Nanobody mutations against an archaeal ribonuclease HI family protein

This site posed the problem of covering helical leucines and isoleucine while accommodating the charged side chains and polar loops around them. The target was a ribonuclease HI family protein from a Nitrososphaeria archaeon, and the binder was a nanobody. All structures and effects came from computational prediction, with nothing measured in a laboratory.

Target sequence: MQTNHGTQELSEVEIYVDGASRGNPGPAGIGVVLKFDSKTICFKKFIGNKTNNEAEYLALLEGLKLAIGINAKKVKVFSDSELIIKQLKGEFSVKETRLSKLYSKVKELERLLNIEYFYIPRESNKLADELANEAIDEGR

Starting nanobody: EVQLVESGGGLVQTGDSLRLSCAASGSILADMLTAWFRQAPGKQRELVARVDNLRSDVYADFAKVRFTISRDTAKQTVYLQMSSLRPEDTAVYYCAVFRDWTLYWGQGTQVTVSS

A model of the two together, with the target as the first chain:
Amino acid sequence: MQTNHGTQELSEVEIYVDGASRGNPGPAGIGVVLKFDSKTICFKKFIGNKTNNEAEYLALLEGLKLAIGINAKKVKVFSDSELIIKQLKGEFSVKETRLSKLYSKVKELERLLNIEYFYIPRESNKLADELANEAIDEGR
Amino acid sequence: EVQLVESGGGLVQTGDSLRLSCAASGSILADMLTAWFRQAPGKQRELVARVDNLRSDVYADFAKVRFTISRDTAKQTVYLQMSSLRPEDTAVYYCAVFRDWTLYWGQGTQVTVSS
């Protein structure tokens, strides 16, 4: 059998995500670090006025979109937000309407990717944190 | 608005091949991700394969060797070529497009593989 599958499929991609907000809500930014095949790609974006938790979810959504764009099959997500990690693992409910909408978008992306979620301490997420804060400083 | 219509399903025997087609009524834009999913009775809908126009294809493990996703941009059609079909491939097959953080679905086409 001859396959027409590309050999460029990435078996595993790690993404580190962080959202930052200057106020709750306030000027907000996201940072994303993708790691795969000894490469690192950094992404940052100013996202306007958002709460801390909105920024955390938006960072994840952008990270997952980037992972899809590089043909990732399996994604390991690292976040220093224990809340969003527990919500995404089904351990906590999502009650706030705006957060619930973002959560649902992540659940749609889970249909396209095999995603595993990991909580990490903030000191282990420094680059994503720096990117998020740079995005706020540059977007103001 | 994108509308998706799947066709090409049917009853086949173990070992047969079958090609599914998905026609878009609007346009499958060059940068839109398209996918095939399937749903067997009593199971959740699962990804079979996905493609965007600029990137390589991604396949579920069960599909990687036996199935091929492709696009014909001129006809605005996405295909799923299935070979060496098995009874466990029996399912409703859905075409999907990912846009604005949401998957949009066709009506589905039934594939039944007899022993």

Numbering is sequential along each chain and follows no antibody scheme. Each candidate was made from, and compared with, the parent sequence, meaning the best design up to that point.

The first candidate carried D57W in CDR2, where Asp57 only grazed the target's Asn4, Glu9 and Asn71. Predicted affinity fell. Trp57 lay against target Asn4, and binder Arg71 gained a backbone hydrogen bond with target Gln2, while binder Arg55 and Ser56 lost their hydrogen bonds to target Gly69 and Asn71. The new contacts near the target's N-terminus may have been poor compensation.

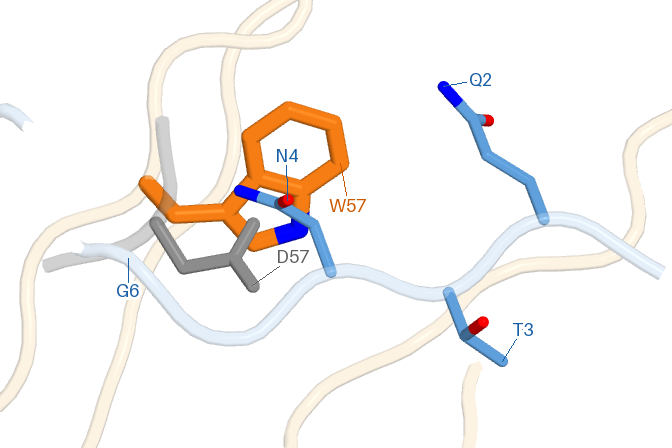
D57W beside target Gln2, Thr3, Asn4 and Gly6, with the old side chain gray, the new one orange and target residues blue. The close-ups each come from a single predicted structure, whose polar contacts are dashed; a bond that most other predictions lack is treated as absent in the text.

L103Q changed a CDR3 leucine that rested on target Arg111 and Leu112. It was predicted to be severely damaging, and no binding arrangement could be modelled reliably. A polar amide was probably a poor cover for leucine and the hydrocarbon stem of arginine.

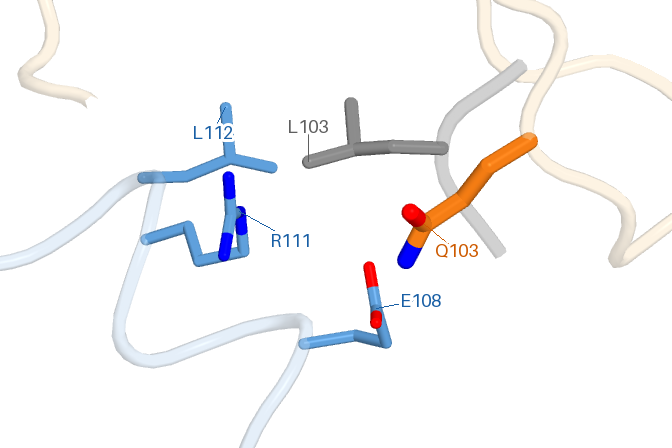
L103Q laid onto the parent's pose, with target Glu108, Arg111 and Leu112.

W101M replaced the CDR3 tryptophan that spanned target Leu61, Lys65, Lys105 and Leu109. Predicted affinity fell sharply, and the binder's placement became uncertain. Methionine, although hydrophobic, may have lacked the broad, rigid face this patch needed.

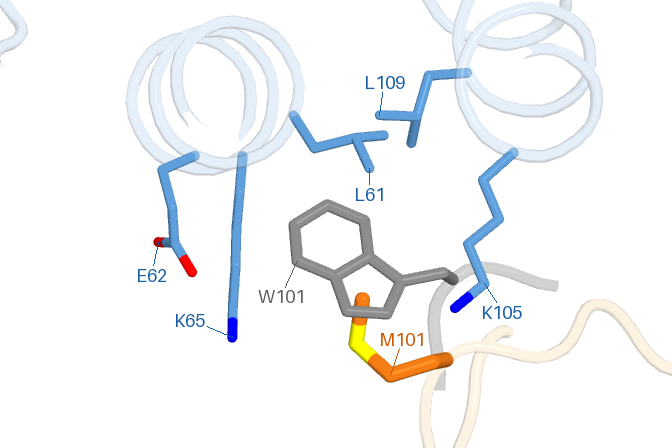
W101M laid onto the parent's pose, with target Leu61, Glu62, Lys65, Lys105 and Leu109.

In CDR2, V58N altered a valine lying against target Asn71 and Lys73. The mutation was predicted to be highly damaging and gave no dependable complex. Valine's compact, nonpolar, beta-branched shape may have mattered even among polar neighbours.

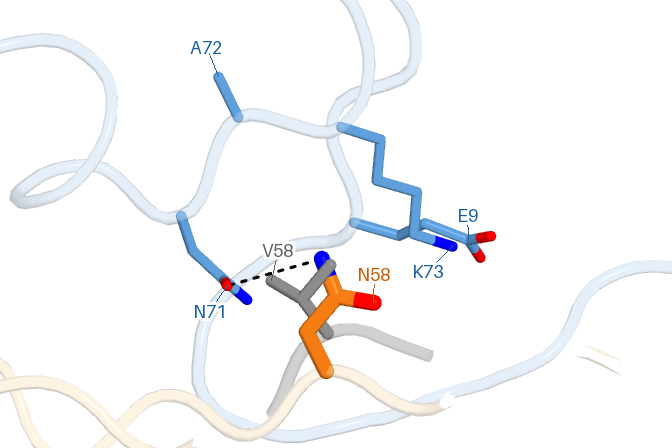
V58N with target Glu9, Asn71, Ala72 and Lys73.

D57T revisited the binder aspartate at the fringe of target Asn4, Glu9 and Asn71. Predicted affinity rose greatly, and this candidate became the parent sequence. The Thr57 backbone hydrogen-bonded to target Asn71, while target Glu9 gained packing from binder Val58 and a hydrogen bond from the binder's Tyr59 backbone. Binder Arg55 and Ser56 lost the same bonds as with D57W, so those losses alone did not decide either outcome. Unlike aspartate or tryptophan, threonine is beta-branched, and it may have settled this stretch into an extended shape against the target loop.

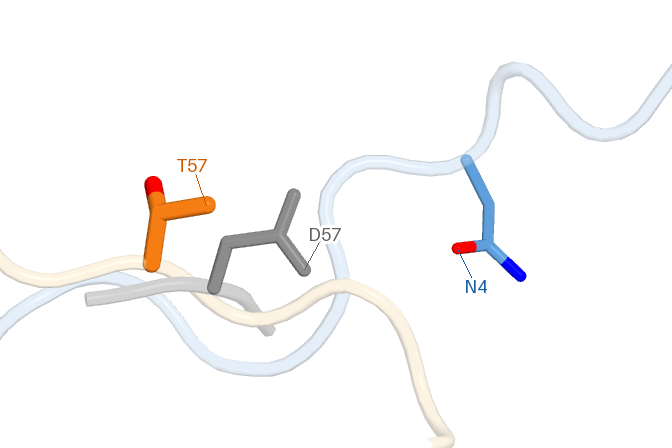
D57T with target Asn4.

S56L changed a CDR2 serine that now hydrogen-bonded to the backbone of target Thr7. It was predicted to be tolerated, without improving on the parent sequence. Leu56 leaned on target Asn71, binder Lys64 gained a backbone hydrogen bond to target His5, and binder Val58 left target Glu9. These exchanges apparently balanced.

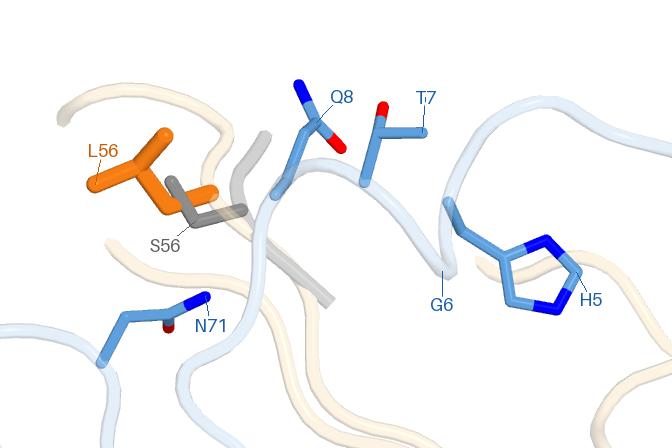
S56L with target His5, Gly6, Thr7, Gln8 and Asn71.

D100N removed the charge from a CDR3 aspartate that had no lasting contact with the target. Predicted affinity fell. Asn100 made no lasting contact either, so the contacts did not explain the loss.

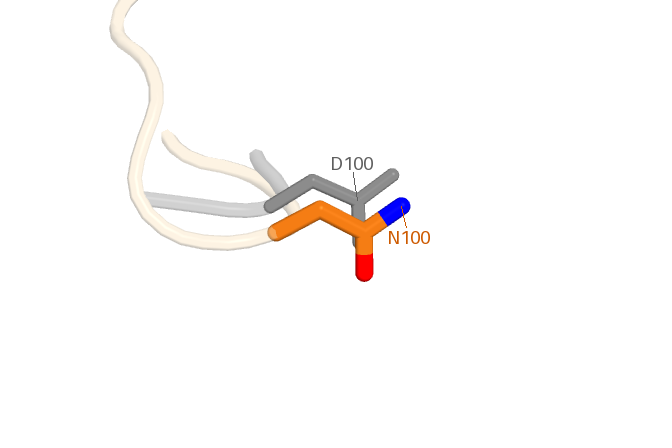
D100N, with no target residue near enough to draw.

W101F put a smaller ring in place of the binder tryptophan covering target Leu61, Lys65, Lys105 and Leu109. Predicted affinity was essentially unchanged, and tryptophan was retained. Phe101 reached the same residues. Set beside W101M, this suggested that an aromatic face mattered more than tryptophan's extra size or ring nitrogen.

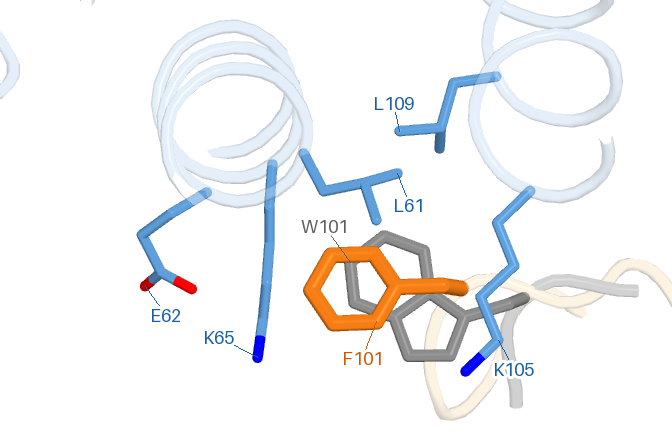
W101F with target Leu61, Glu62, Lys65, Lys105 and Leu109.

S56H replaced the binder serine bonded to the target's Thr7 backbone. The mutation was predicted to be tolerated but was not carried forward. Like leucine, His56 rested on target Asn71, while binder Arg45 came near the similarly charged target Arg111. This position appeared to accept quite different chemistries.

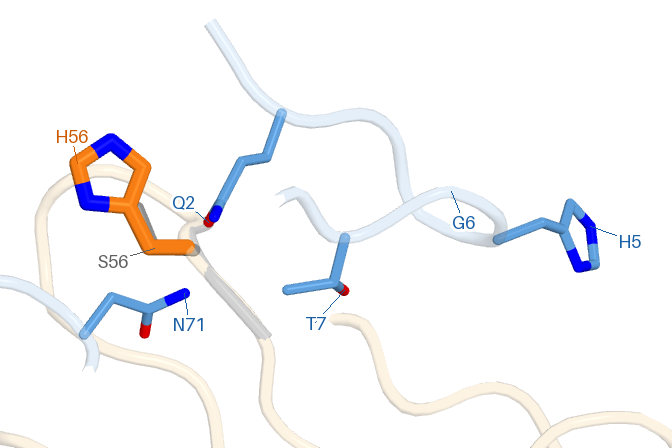
S56H with target Gln2, His5, Gly6, Thr7 and Asn71.

V58Y enlarged the binder valine, which by then touched target Glu9, Asn71 and Lys73. Predicted affinity fell steeply. Tyr58 lay against target Lys73 and hydrogen-bonded to its backbone, but the binder's Tyr59 backbone lost its own bond to that lysine. The ring probably disturbed the close fit of the two chains.

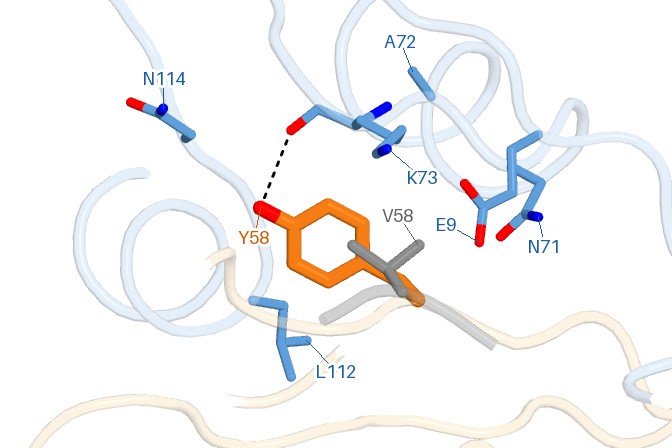
V58Y with target Glu9, Asn71, Ala72, Lys73, Leu112 and Asn114.

V58K placed a long, positive side chain at the same spot among target Glu9, Asn71 and Lys73. It was predicted to be very damaging, with no trustworthy pose. Repulsion from target Lys73 was possible, but the neutral replacements had also suffered, pointing toward a need for valine's shape.

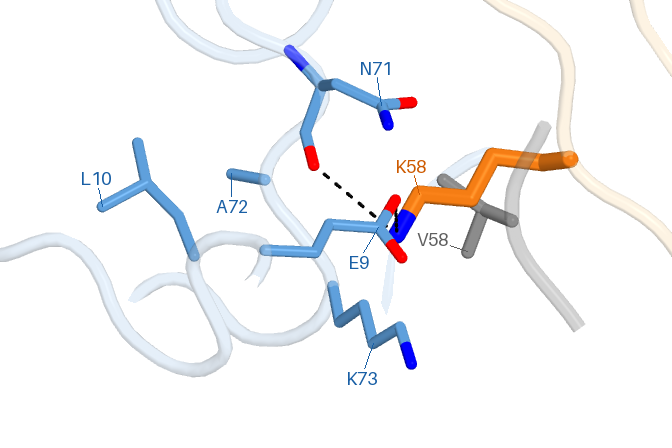
V58K with target Glu9, Leu10, Asn71, Ala72 and Lys73.

In CDR3, F98L changed a phenylalanine seated on target Leu109 and Leu112. It was predicted to be advantageous and joined D57T in the parent sequence. Leu98 kept the contact with target Leu112. Binder Trp101 shifted from target Leu61 and Lys105 to Ile68, binder Leu103 reached target Glu108, and binder Val58 left target Glu9. The smaller hydrophobic residue may have let CDR3 sit more snugly on the helices.

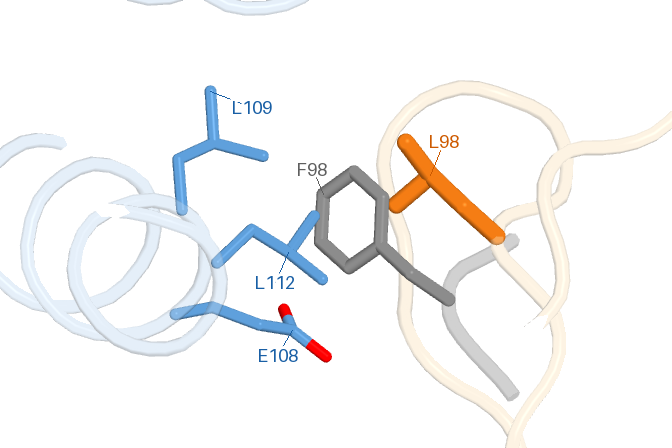
F98L with target Glu108, Leu109 and Leu112.

T102K introduced a positive charge where a CDR3 threonine skimmed target Glu108. Predicted affinity held steady, and the parent sequence stayed. Lys102 likewise made only glancing contact, so the opposite charges apparently formed no useful pair.

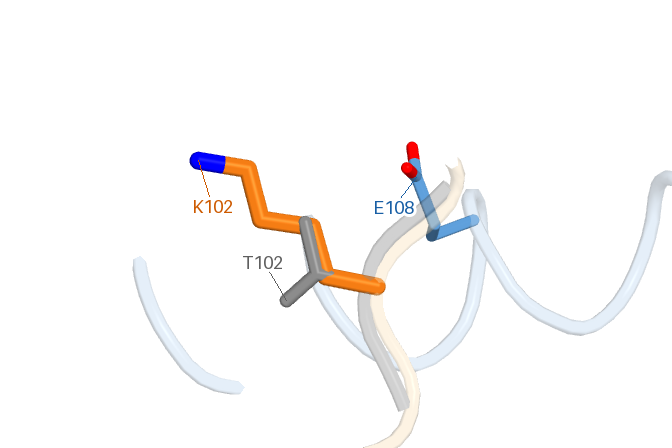
T102K with target Glu108.

L103R altered the binder leucine that covered target Glu108, Arg111 and Leu112 and bonded through its backbone to that glutamate. Predicted affinity fell heavily, and the complex could not be placed with confidence. As with glutamine, losing nonpolar cover was the likely cause, perhaps worsened by repulsion from target Arg111.

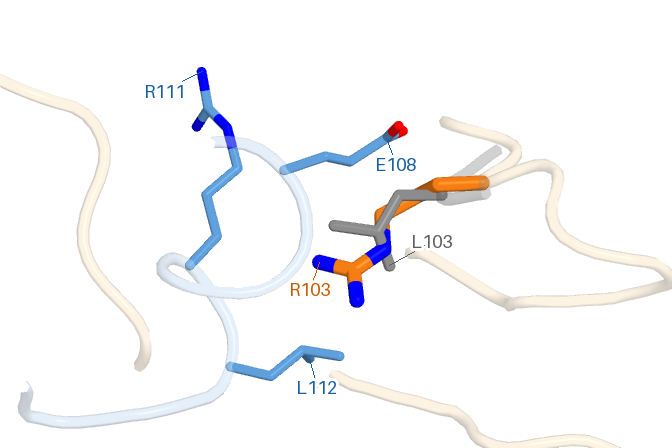
L103R laid onto the parent's pose, with target Glu108, Arg111 and Leu112.

V58P substituted proline for the binder valine against target Asn71 and Lys73. This was predicted to be strongly damaging and left the binding geometry unresolved. Although small and nonpolar, proline restricts the backbone, which may have upset the hydrogen bonds on either side.

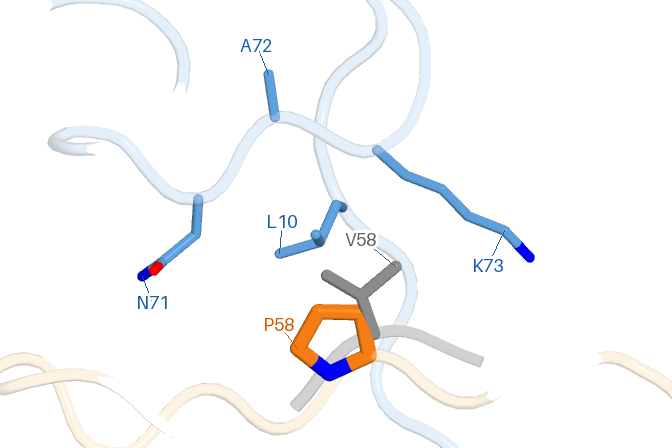
V58P with target Leu10, Asn71, Ala72 and Lys73.

In CDR1, L33T shortened a leucine that only brushed target Ile68 and Leu112. A large fall in predicted affinity followed. Thr33 remained just as peripheral, and binder Leu98 gained target Leu109, but binder Lys64 lost its salt bridge to target Glu9 and binder Trp101 left target Ile68. Leu33 may therefore have supported the binding surface indirectly.

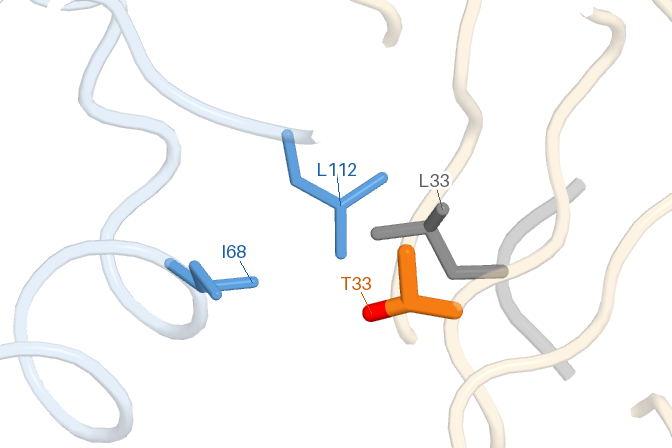
L33T with target Ile68 and Leu112.

L98R brought a charge to the CDR3 position resting on target Leu112. It was predicted to be severely damaging. Arg98 scarcely reached target Ile68 and Leu112, and this nonpolar patch, which had accepted phenylalanine and leucine, probably offered its charge no partner.

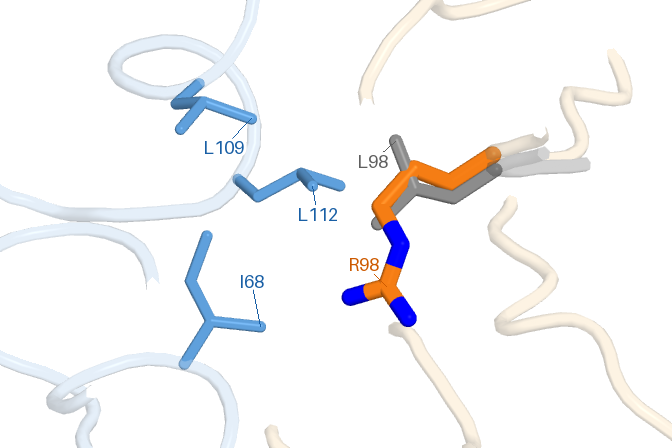
L98R with target Ile68, Leu109 and Leu112.

V58F exchanged the binder valine beside target Asn71 and Lys73 for a nonpolar ring. Predicted affinity fell sharply. Phe58 contacted target Glu9 and Lys73, binder Ser56 left target Asn71, and CDR3 contacts shifted. As with tyrosine, the binder's Tyr59 backbone lost its bond to target Lys73, again suggesting too much bulk.

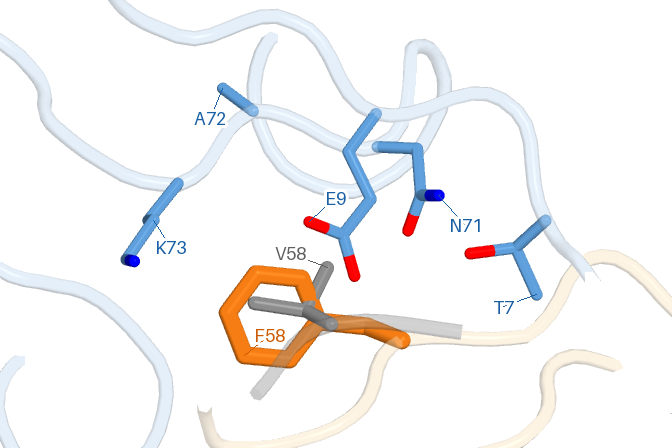
V58F with target Thr7, Glu9, Asn71, Ala72 and Lys73.

The best design overall was D57T/F98L, with a confidently modelled interface and predicted affinity far above that of the starting nanobody.

Final sequence: EVQLVESGGGLVQTGDSLRLSCAASGSILADMLTAWFRQAPGKQRELVARVDNLRSTVYADFAKVRFTISRDTAKQTVYLQMSSLRPEDTAVYYCAVLRDWTLYWGQGTQVTVSS

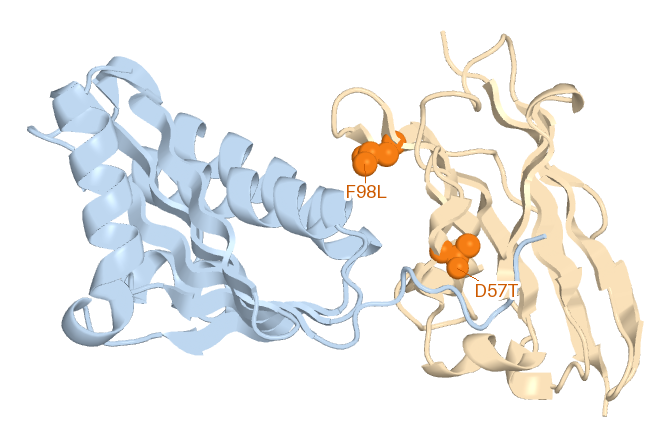
The whole final complex, with the target pale blue, the binder pale orange and the D57T/F98L side chains as orange spheres.

Against the target's helices, the predictions favored nonpolar cover from CDR3: leucine at binder position 98 on target Leu112, an aromatic ring at 101 on target Lys65 and Leu109, and leucine at 103 across target Glu108, Arg111 and Leu112. Along the target's Asn71 to Lys73 loop, they favored threonine at binder position 57 and valine at 58, with backbone hydrogen bonds from 57 and 59. Binder Phe37, Leu47, Arg50 and Trp105 added packing around target Arg111 and Leu112, and binder Asp61 and Lys64 formed salt bridges with target Lys73 and Glu9, respectively, although none of these was varied.

The predictions also favored keeping binder Leu33 and Asp100 despite their scant contact, while positions 56 and 102 accepted the mutations tried. They argued against arginine at 98, polar or charged side chains at 103, methionine at 101, tryptophan at 57, and polar, charged, aromatic or proline replacements at 58.